A minibinder against a bacterial disulfide oxidoreductase

The binder covered a compact patch on a bacterial disulfide oxidoreductase: a cysteine-bearing loop and the adjoining helical surface, where mostly small or aliphatic side chains lay among glutamates, a threonine and a histidine. The structures and binding outcomes described here were all predicted by computer, with candidates judged by a model's rating of the interface, and none was measured.

Target sequence: MNNSGPITADMTIAEVLQRYPEAEKTLDKYKLHCVGCEVASLETVAVGAATHGVEDLQELLKDLNAAINS

Starting design, a helical minibinder of 93 residues: SALEEALESMSAAAYERNVAYYERLARDKRFPRETRAVTRLIIRFMRLIIAELRADPDGSSRTTRRLRRVLLRLIRRYRRLVLRDARRRRANQ

Co-folded model of the target and the binder:
Amino acid sequence: MNNSGPITADMTIAEVLQRYPEAEKTLDKYKLHCVGCEVASLETVAVGAATHGVEDLQELLKDLNAAINS
Amino acid sequence: SALEEALESMSAAAYERNVAYYERLARDKRFPRETRAVTRLIIRFMRLIIAELRADPDGSSRTTRRLRRVLLRLIRRYRRLVLRDARRRRANQ
């Protein structure tokens, strides 16, 4: 139910970085950014969160959207 | 699909970077055995493609195309398994 910004769980990591470069640091914090990894970057935020053990997807989305609202 | 296009355009060096990513996941005991088994298959097929691309950098051979199709299905299966496991964890909280 978090609609506080444009980044959603269905966007790929690559799409987030392309549209919102400001999100890079937050993605790195959650270990969702693999530089030069074409296949991994095409995972959605949801798949990435599940892969890297991010337990609170809502908080991840809030952090990502906060990073771009500044 | 963007994944299909990426697999078709990636160099051997690009495949090597992605192998390293999946190797870490294959050793991660947080994942169920089924998911780790699929991850190991992904690594195996990427390595087969790397060998093909080193021998034939054009990457247009029938063998390379067949390997890419199998790899695509494996990656899609991996992604479904990871999402399924995440849904199951949320249902149990």

At the outset, binder helix 1 lay against target V39 and L42. Helix 2 ran from the target's C34–E38 loop across to T51 and H52, and helix 4 followed the target surface from V39 to T51. Each candidate was made from the running best, initially this starting design. All substitutions were in the binder, and the residues they touched belonged to the target.

1. The first candidate combined A6L, N18D and Y78F. A6 had grazed target L42, N18 had touched C37 and hydrogen-bonded to E38 and the V39 backbone, and Y78 had hydrogen-bonded to T51. The set was predicted to be tolerated, with no real gain, and was not kept. L6 reached target E38, V39 and L42, D18 bonded to the E38–A40 backbone, and binder M46 met V39, but F78 only brushed T51. Gains and losses may have cancelled.

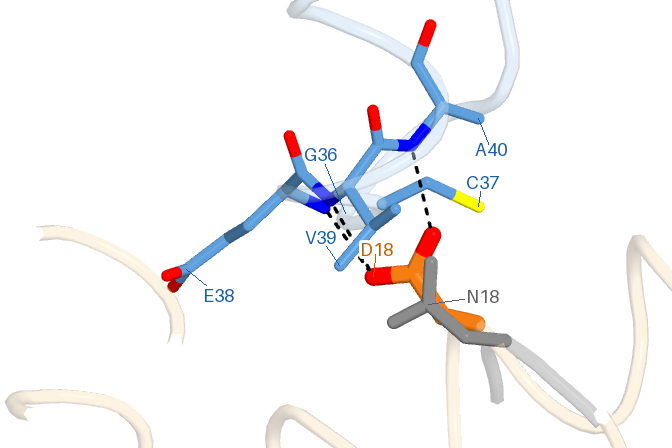
N18D beside target G36–A40, with the old side chain gray, the new one orange and target residues blue. The close-ups each come from a single predicted structure, whose polar contacts are dashed; the text counts only contacts that most of the models share.

2. R17A shortened an arginine that had rested on target G36, hydrogen-bonded to its backbone and formed a salt bridge with E38. Computed binding went down, and the model could not place the binder reliably. Alanine probably offered too little to cover this part of the loop.

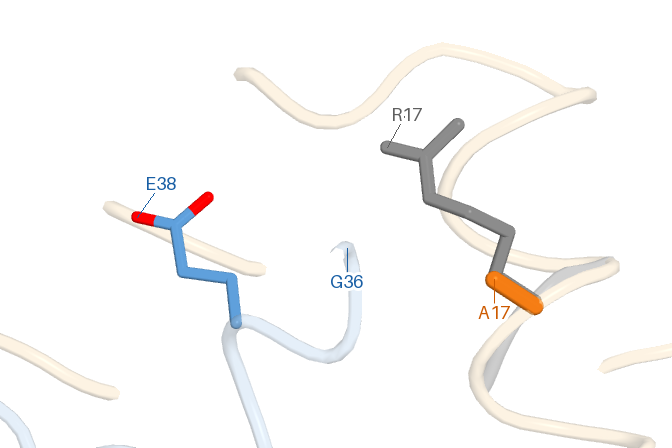
R17A near target G36 and E38.

3. Y22W, L25I and A86M changed residues that had lain against target V39, T51 and A50, respectively. This candidate scored below the running best. I25 and M86 kept their partners, but W22 scarcely reached V39, and contacts elsewhere with target C34, C37 and the V39 backbone disappeared. The altered shapes may have shifted the binder's seating.

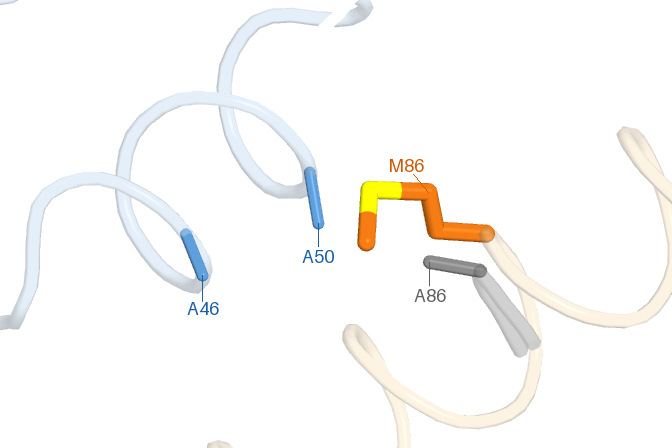
A86M beside target A46 and A50.

4. Y21L came with Y78F and L83R. Y21 had sat among target C34, A40 and H52 and hydrogen-bonded to E43 and H52, Y78 had bonded to T51, and L83 had covered A46 and V47. By the model, the candidate was far less likely to bind. No dependable complex emerged. Losing the Y21 network or putting a charge on a nonpolar patch could each have been responsible.

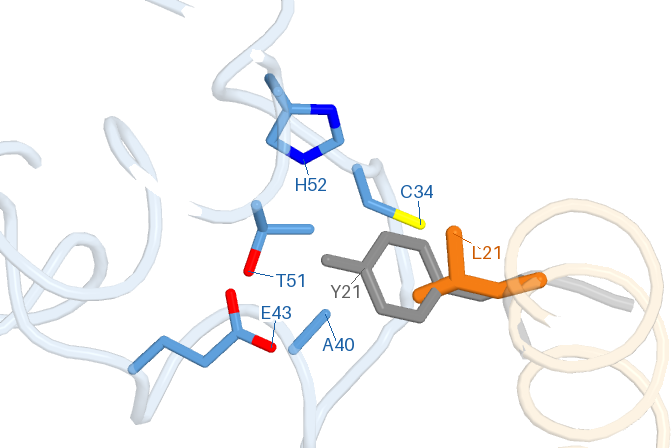
Y21L overlaid on the earlier design's pose, among target C34, A40, E43, T51 and H52.

5. Y21F removed only the hydroxyl from the tyrosine that had bonded to target E43 and H52. The substitution was predicted to be severely damaging, and the binder's position became uncertain. Since the ring remained, the hydroxyl's hydrogen bonds were probably central to anchoring the interface.

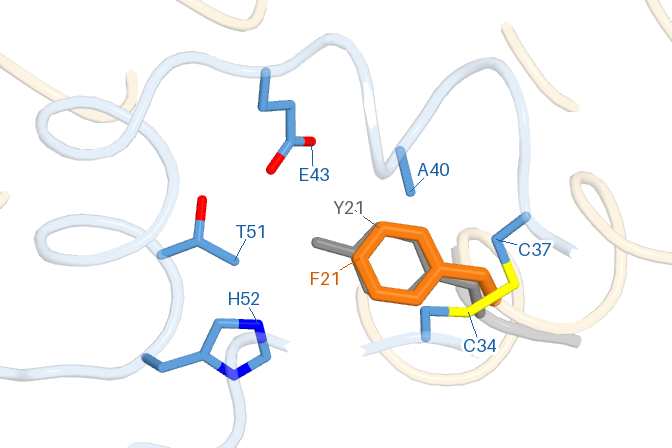
Y21F with target C34, A40, E43 and H52 nearby.

6. A6Y, R17L and N18V replaced an alanine near target L42, the arginine bonded to G36 and E38, and the asparagine bonded to E38 and V39. Computed binding fell steeply, leaving no trustworthy arrangement to inspect. The leucine and valine side chains could not hydrogen-bond to the loop, which was a plausible cause, though the bulky tyrosine might also have interfered.

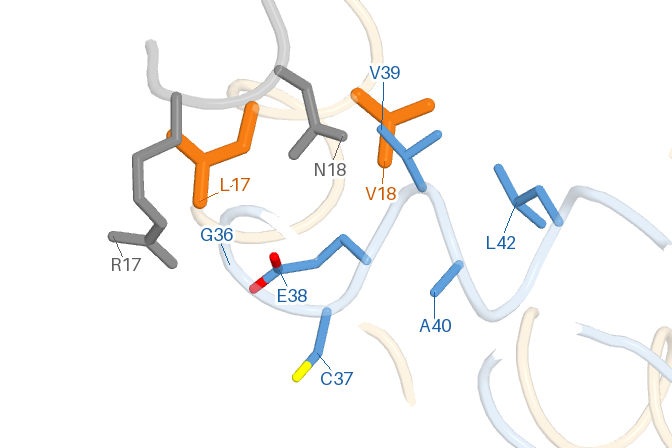
N18V and R17L along target G36–A40 and L42.

7. R30M, V82E and R89Y were made together. R30 had bonded to the backbone of target T51, V82 had pressed against A50, and R89 had just reached A50. The result was far inferior by the score, and the model did not settle on a complex. A glutamate at 82 may have been costly to bury against so nonpolar a partner.

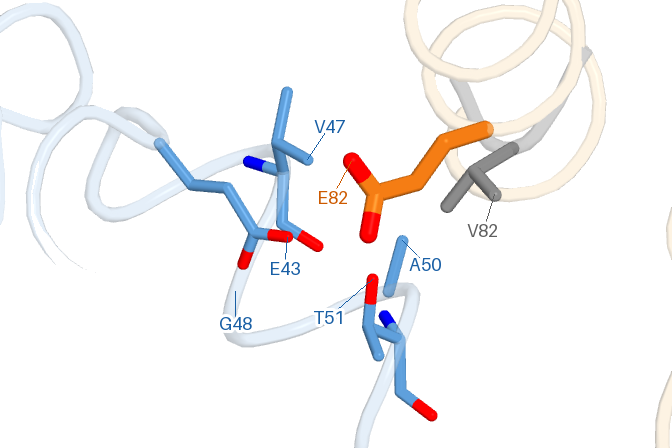
V82E overlaid on the earlier design's pose, near target E43, V47, A50 and T51.

8. L25V trimmed the leucine that had leaned on target T51. It scored far below the running best, with no reliable placement. Valine, being shorter and branched next to the backbone, may have failed to span the gap or unsettled helix 2.

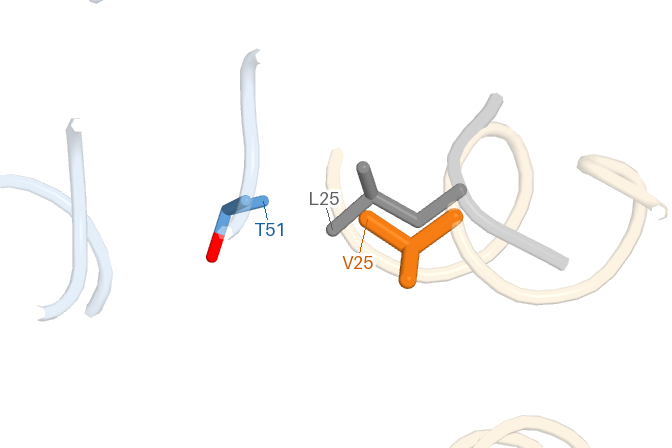
L25V opposite target T51.

9. N18D alone altered the asparagine that had touched target C37 and V39 and bonded to E38 and the V39 backbone. Computed binding went up, and this candidate became the running best. D18 kept the packing and hydrogen-bonded to the backbone of target E38, V39 and A40. Binder M46 gained contact with V39, while R17 lost its salt bridge to E38. The carboxylate probably capped the exposed backbone NH groups at the start of a target helix, a classic role for aspartate. In candidate 1, the accompanying substitutions had apparently offset this benefit.

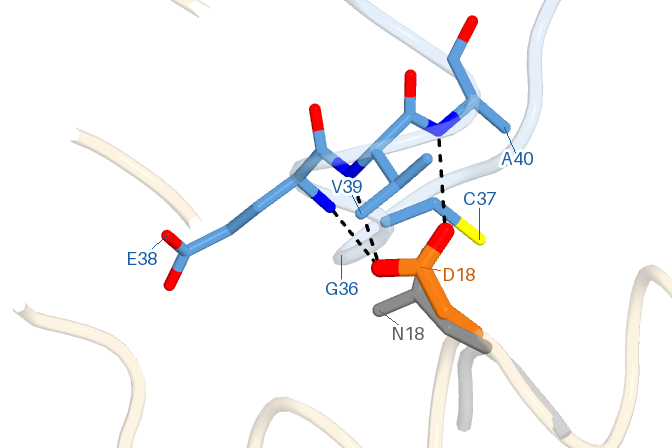
N18D facing target C37, E38, V39 and A40.

10. M46K, Y78H and R79H came next. Binder M46 had touched target V39, Y78 had bonded to T51, and R79 had lain across E43 and V47 while bonding to the V39 backbone. Together they were predicted to be very damaging. K46 and H78 hardly reached their partners, H79 retained only V47, and the contacts of binder A2 with L42 and D18 with the A40 backbone were lost. A charge beside V39 and shorter side chains on helix 4 likely loosened the fit.

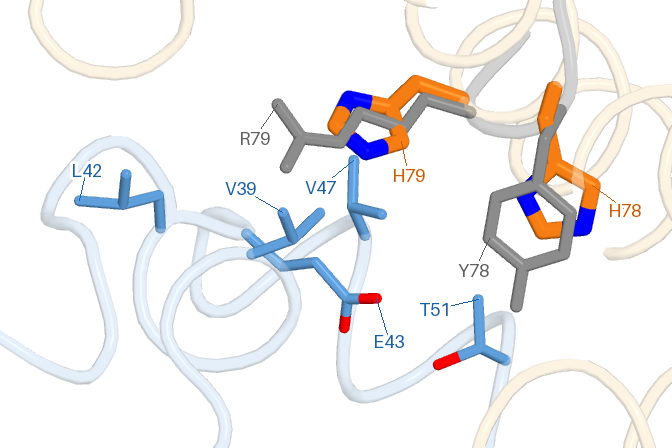
R79H and Y78H near target V39, E43, V47 and T51.

11. R27G, Y78F and R79W changed an arginine with no steady target contact, the tyrosine bonded to target T51, and the arginine spanning V39, E43 and V47. The candidate was superior by the score, and all three substitutions were carried forward with D18. F78 rested on T51, and W79 spread over L42, E43 and V47. Binder L3 replaced A2 against L42 and V82 gained T51, although the hydrogen bond from Y21 to target H52 lapsed. Broader nonpolar packing seemed to outweigh the lost hydrogen bonds, but no single substitution could be credited.

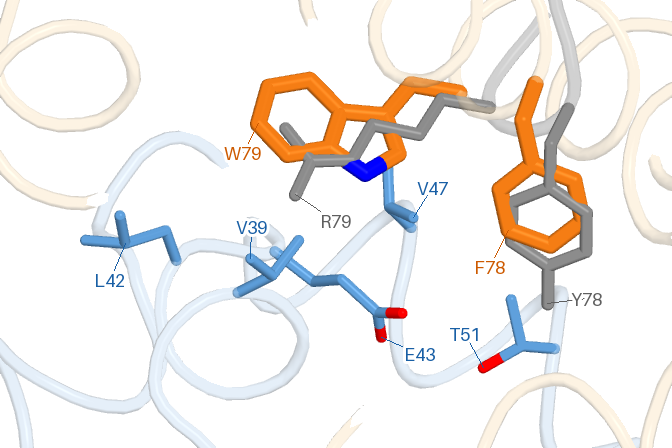
R79W and Y78F beside target L42, E43, V47 and T51.

12. A6L was joined by R47K and L72A. A6 had skimmed target E38 and L42, while binder R47 and L72 had made no consistent contact. The model rated this candidate less likely to bind. L6 again met target E38, V39 and L42, but binder L3 lost V39, and K47 and A72 stayed off the interface. The contacts did not clearly explain the decline; shrinking L72 may have weakened the binder's own packing.

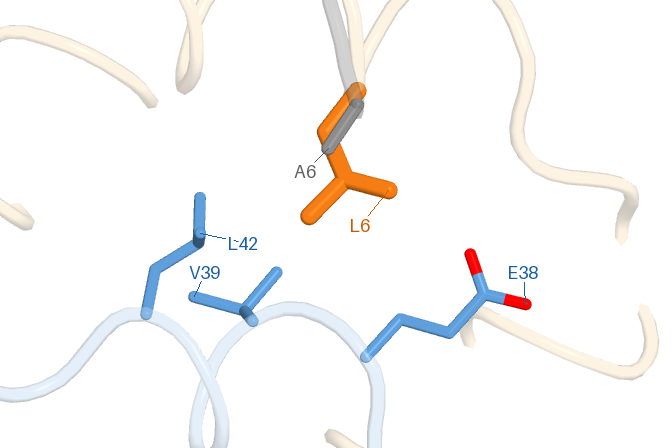
A6L next to target E38, V39 and L42.

13. D18L, Y22A and F78I replaced the aspartate bonded to the target's E38–A40 backbone and the rings lying on V39 and T51. Computed binding dropped sharply, and no credible complex was obtained. Leucine could not cap the target helix, and the smaller residues at 22 and 78 probably gave up packing as well.

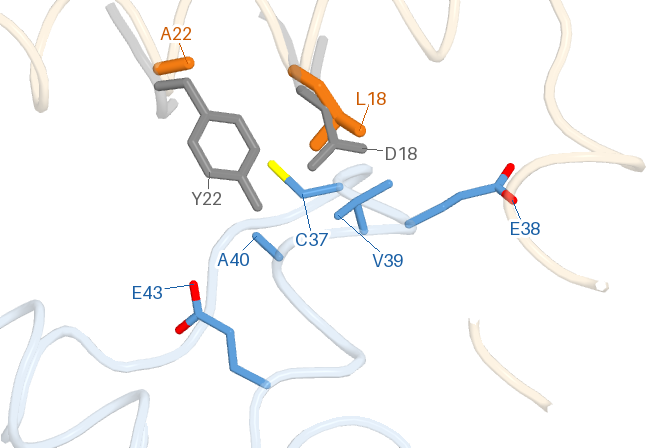
D18L and Y22A overlaid on the earlier design's pose, near target C37–A40 and E43.

14. A14M, R17W and L83K were tried together. A14 had grazed target E38, R17 had touched and hydrogen-bonded to G36, and L83 had covered A46 and V47. The candidate scored far below the running best. M14 gained packing against E38, W17 stayed on G36 without the hydrogen bond, and K83 kept only V47. Lysine on that nonpolar patch was a reasonable suspect, as was the added bulk beside the loop.

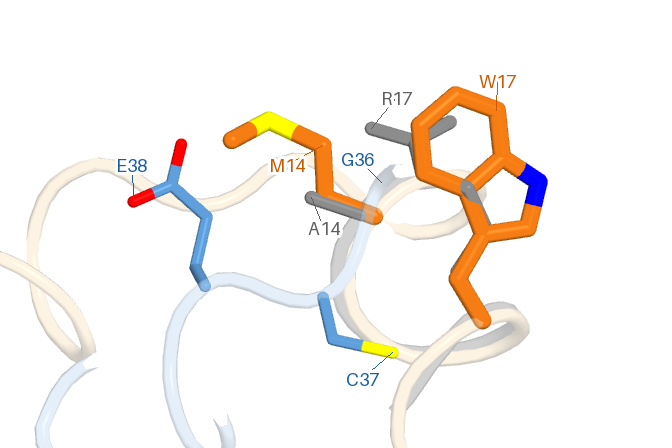
R17W and A14M beside target G36, C37 and E38.

15. R30Y, I75M and L83A altered an arginine that now only brushed target G53, an isoleucine against V39, and the leucine over A46 and V47. The combination was predicted to be highly damaging, and its binding geometry was unresolved. Alanine at 83 probably left the patch uncovered, although the other substitutions may have contributed.

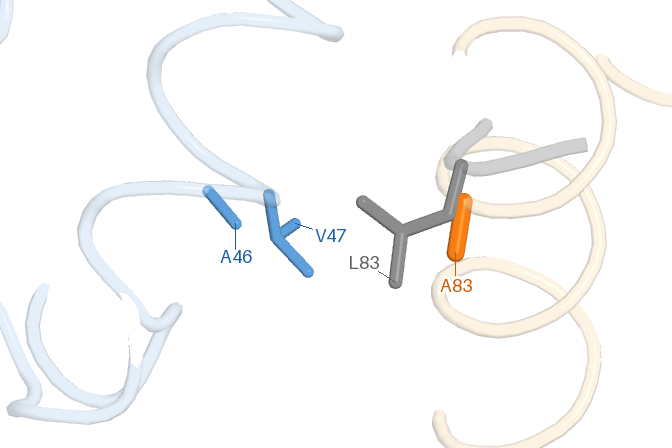
L83A overlaid on the earlier design's pose, opposite target A46 and V47.

16. V70T changed a helix 4 residue that had no lasting contact with the target. Computed binding was essentially unchanged, and the running best stood. Threonine likewise stayed clear of the interface, and its similar shape presumably disturbed little.

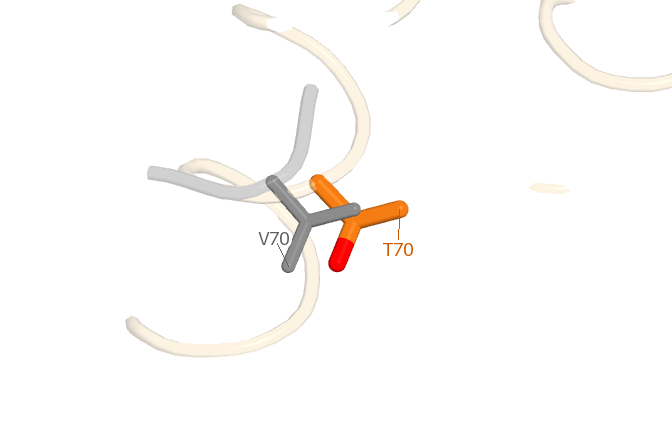
V70T, with no target residue close enough to be drawn.

17. A2M, L25S and I75W replaced an alanine glancing off target L42, a leucine now in light contact with T51, and the isoleucine against V39. By the score this candidate was greatly inferior, and the model found no convincing placement. Tryptophan may have crowded V39, while serine, like valine before it, may have been too short at 25.

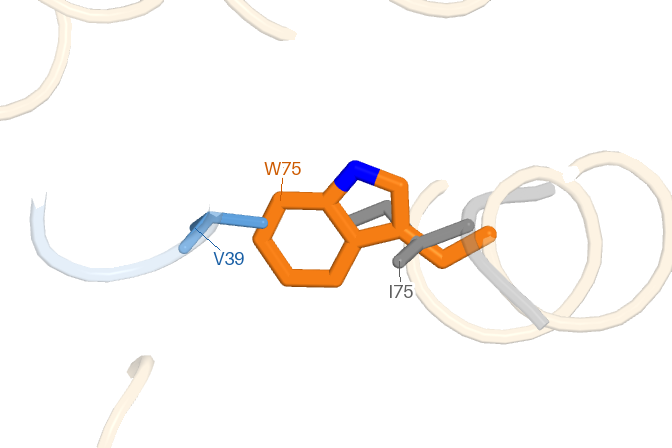
I75W overlaid on the earlier design's pose, beside target V39.

18. R17P, F31V and A86S changed the arginine bonded to the backbone of target G36, a phenylalanine on T51 and an alanine on A50. The set was predicted to be advantageous and became the running best. P17 lay against both G36 and C37, S86 stayed on A50, and V31 made no steady contact. Binder Y21 regained its hydrogen bond to target H52, while W79 lost L42. Proline often disrupts helices, but here its compact ring may have fitted the target loop in a way alanine could not. Its contribution was not isolated.

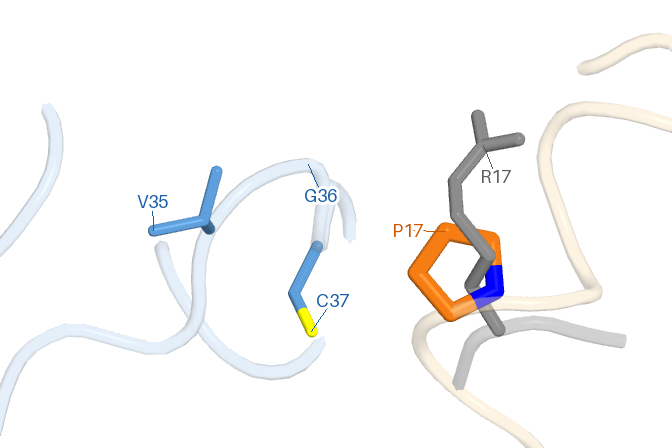
R17P beside target V35, G36 and C37.

Candidate 18 was the best design overall. It carried R17P, N18D, R27G, F31V, Y78F, R79W and A86S, scored far above the starting design, and had a confidently predicted interface.

Final sequence: SALEEALESMSAAAYEPDVAYYERLAGDKRVPRETRAVTRLIIRFMRLIIAELRADPDGSSRTTRRLRRVLLRLIRRFWRLVLRDSRRRRANQ

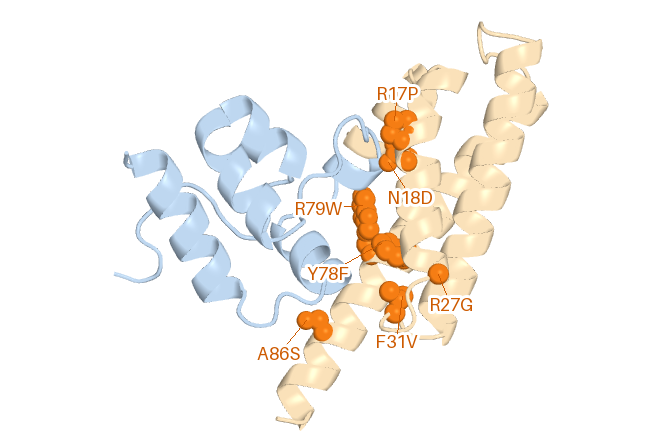
The whole final complex, with the target pale blue, the binder pale orange and side chains that differ from the start as orange spheres.

The predictions favored polar anchors on binder helix 2, surrounded by close nonpolar packing. Position 18 did best as aspartate, facing the backbone of target E38–A40, and position 21 called for tyrosine, with its hydroxyl reaching target E43 and H52. Single substitutions supported both choices, as well as leucine over valine at 25, beside target T51. At 17, proline against target G36 and C37 belonged to a favored combination, whereas alanine alone scored below arginine.

Around these anchors, the preferred design enclosed target V39 with binder M10, Y22, M46 and I75, and set L3 against target L42. On helix 4 it placed aromatic F78 on target T51 and W79 on E43 and V47, aliphatic V82 on A50 and T51 and L83 on A46 and V47, and a small residue at 86 against A50.

The predictions argued most directly against removing the Y21 hydroxyl or shortening L25. With less certainty, because these substitutions came in groups, they also disfavored nonpolar residues at 18, charges at binder positions 46, 82 and 83, histidines at 78 and 79, and replacement of Y22, I75 or L83.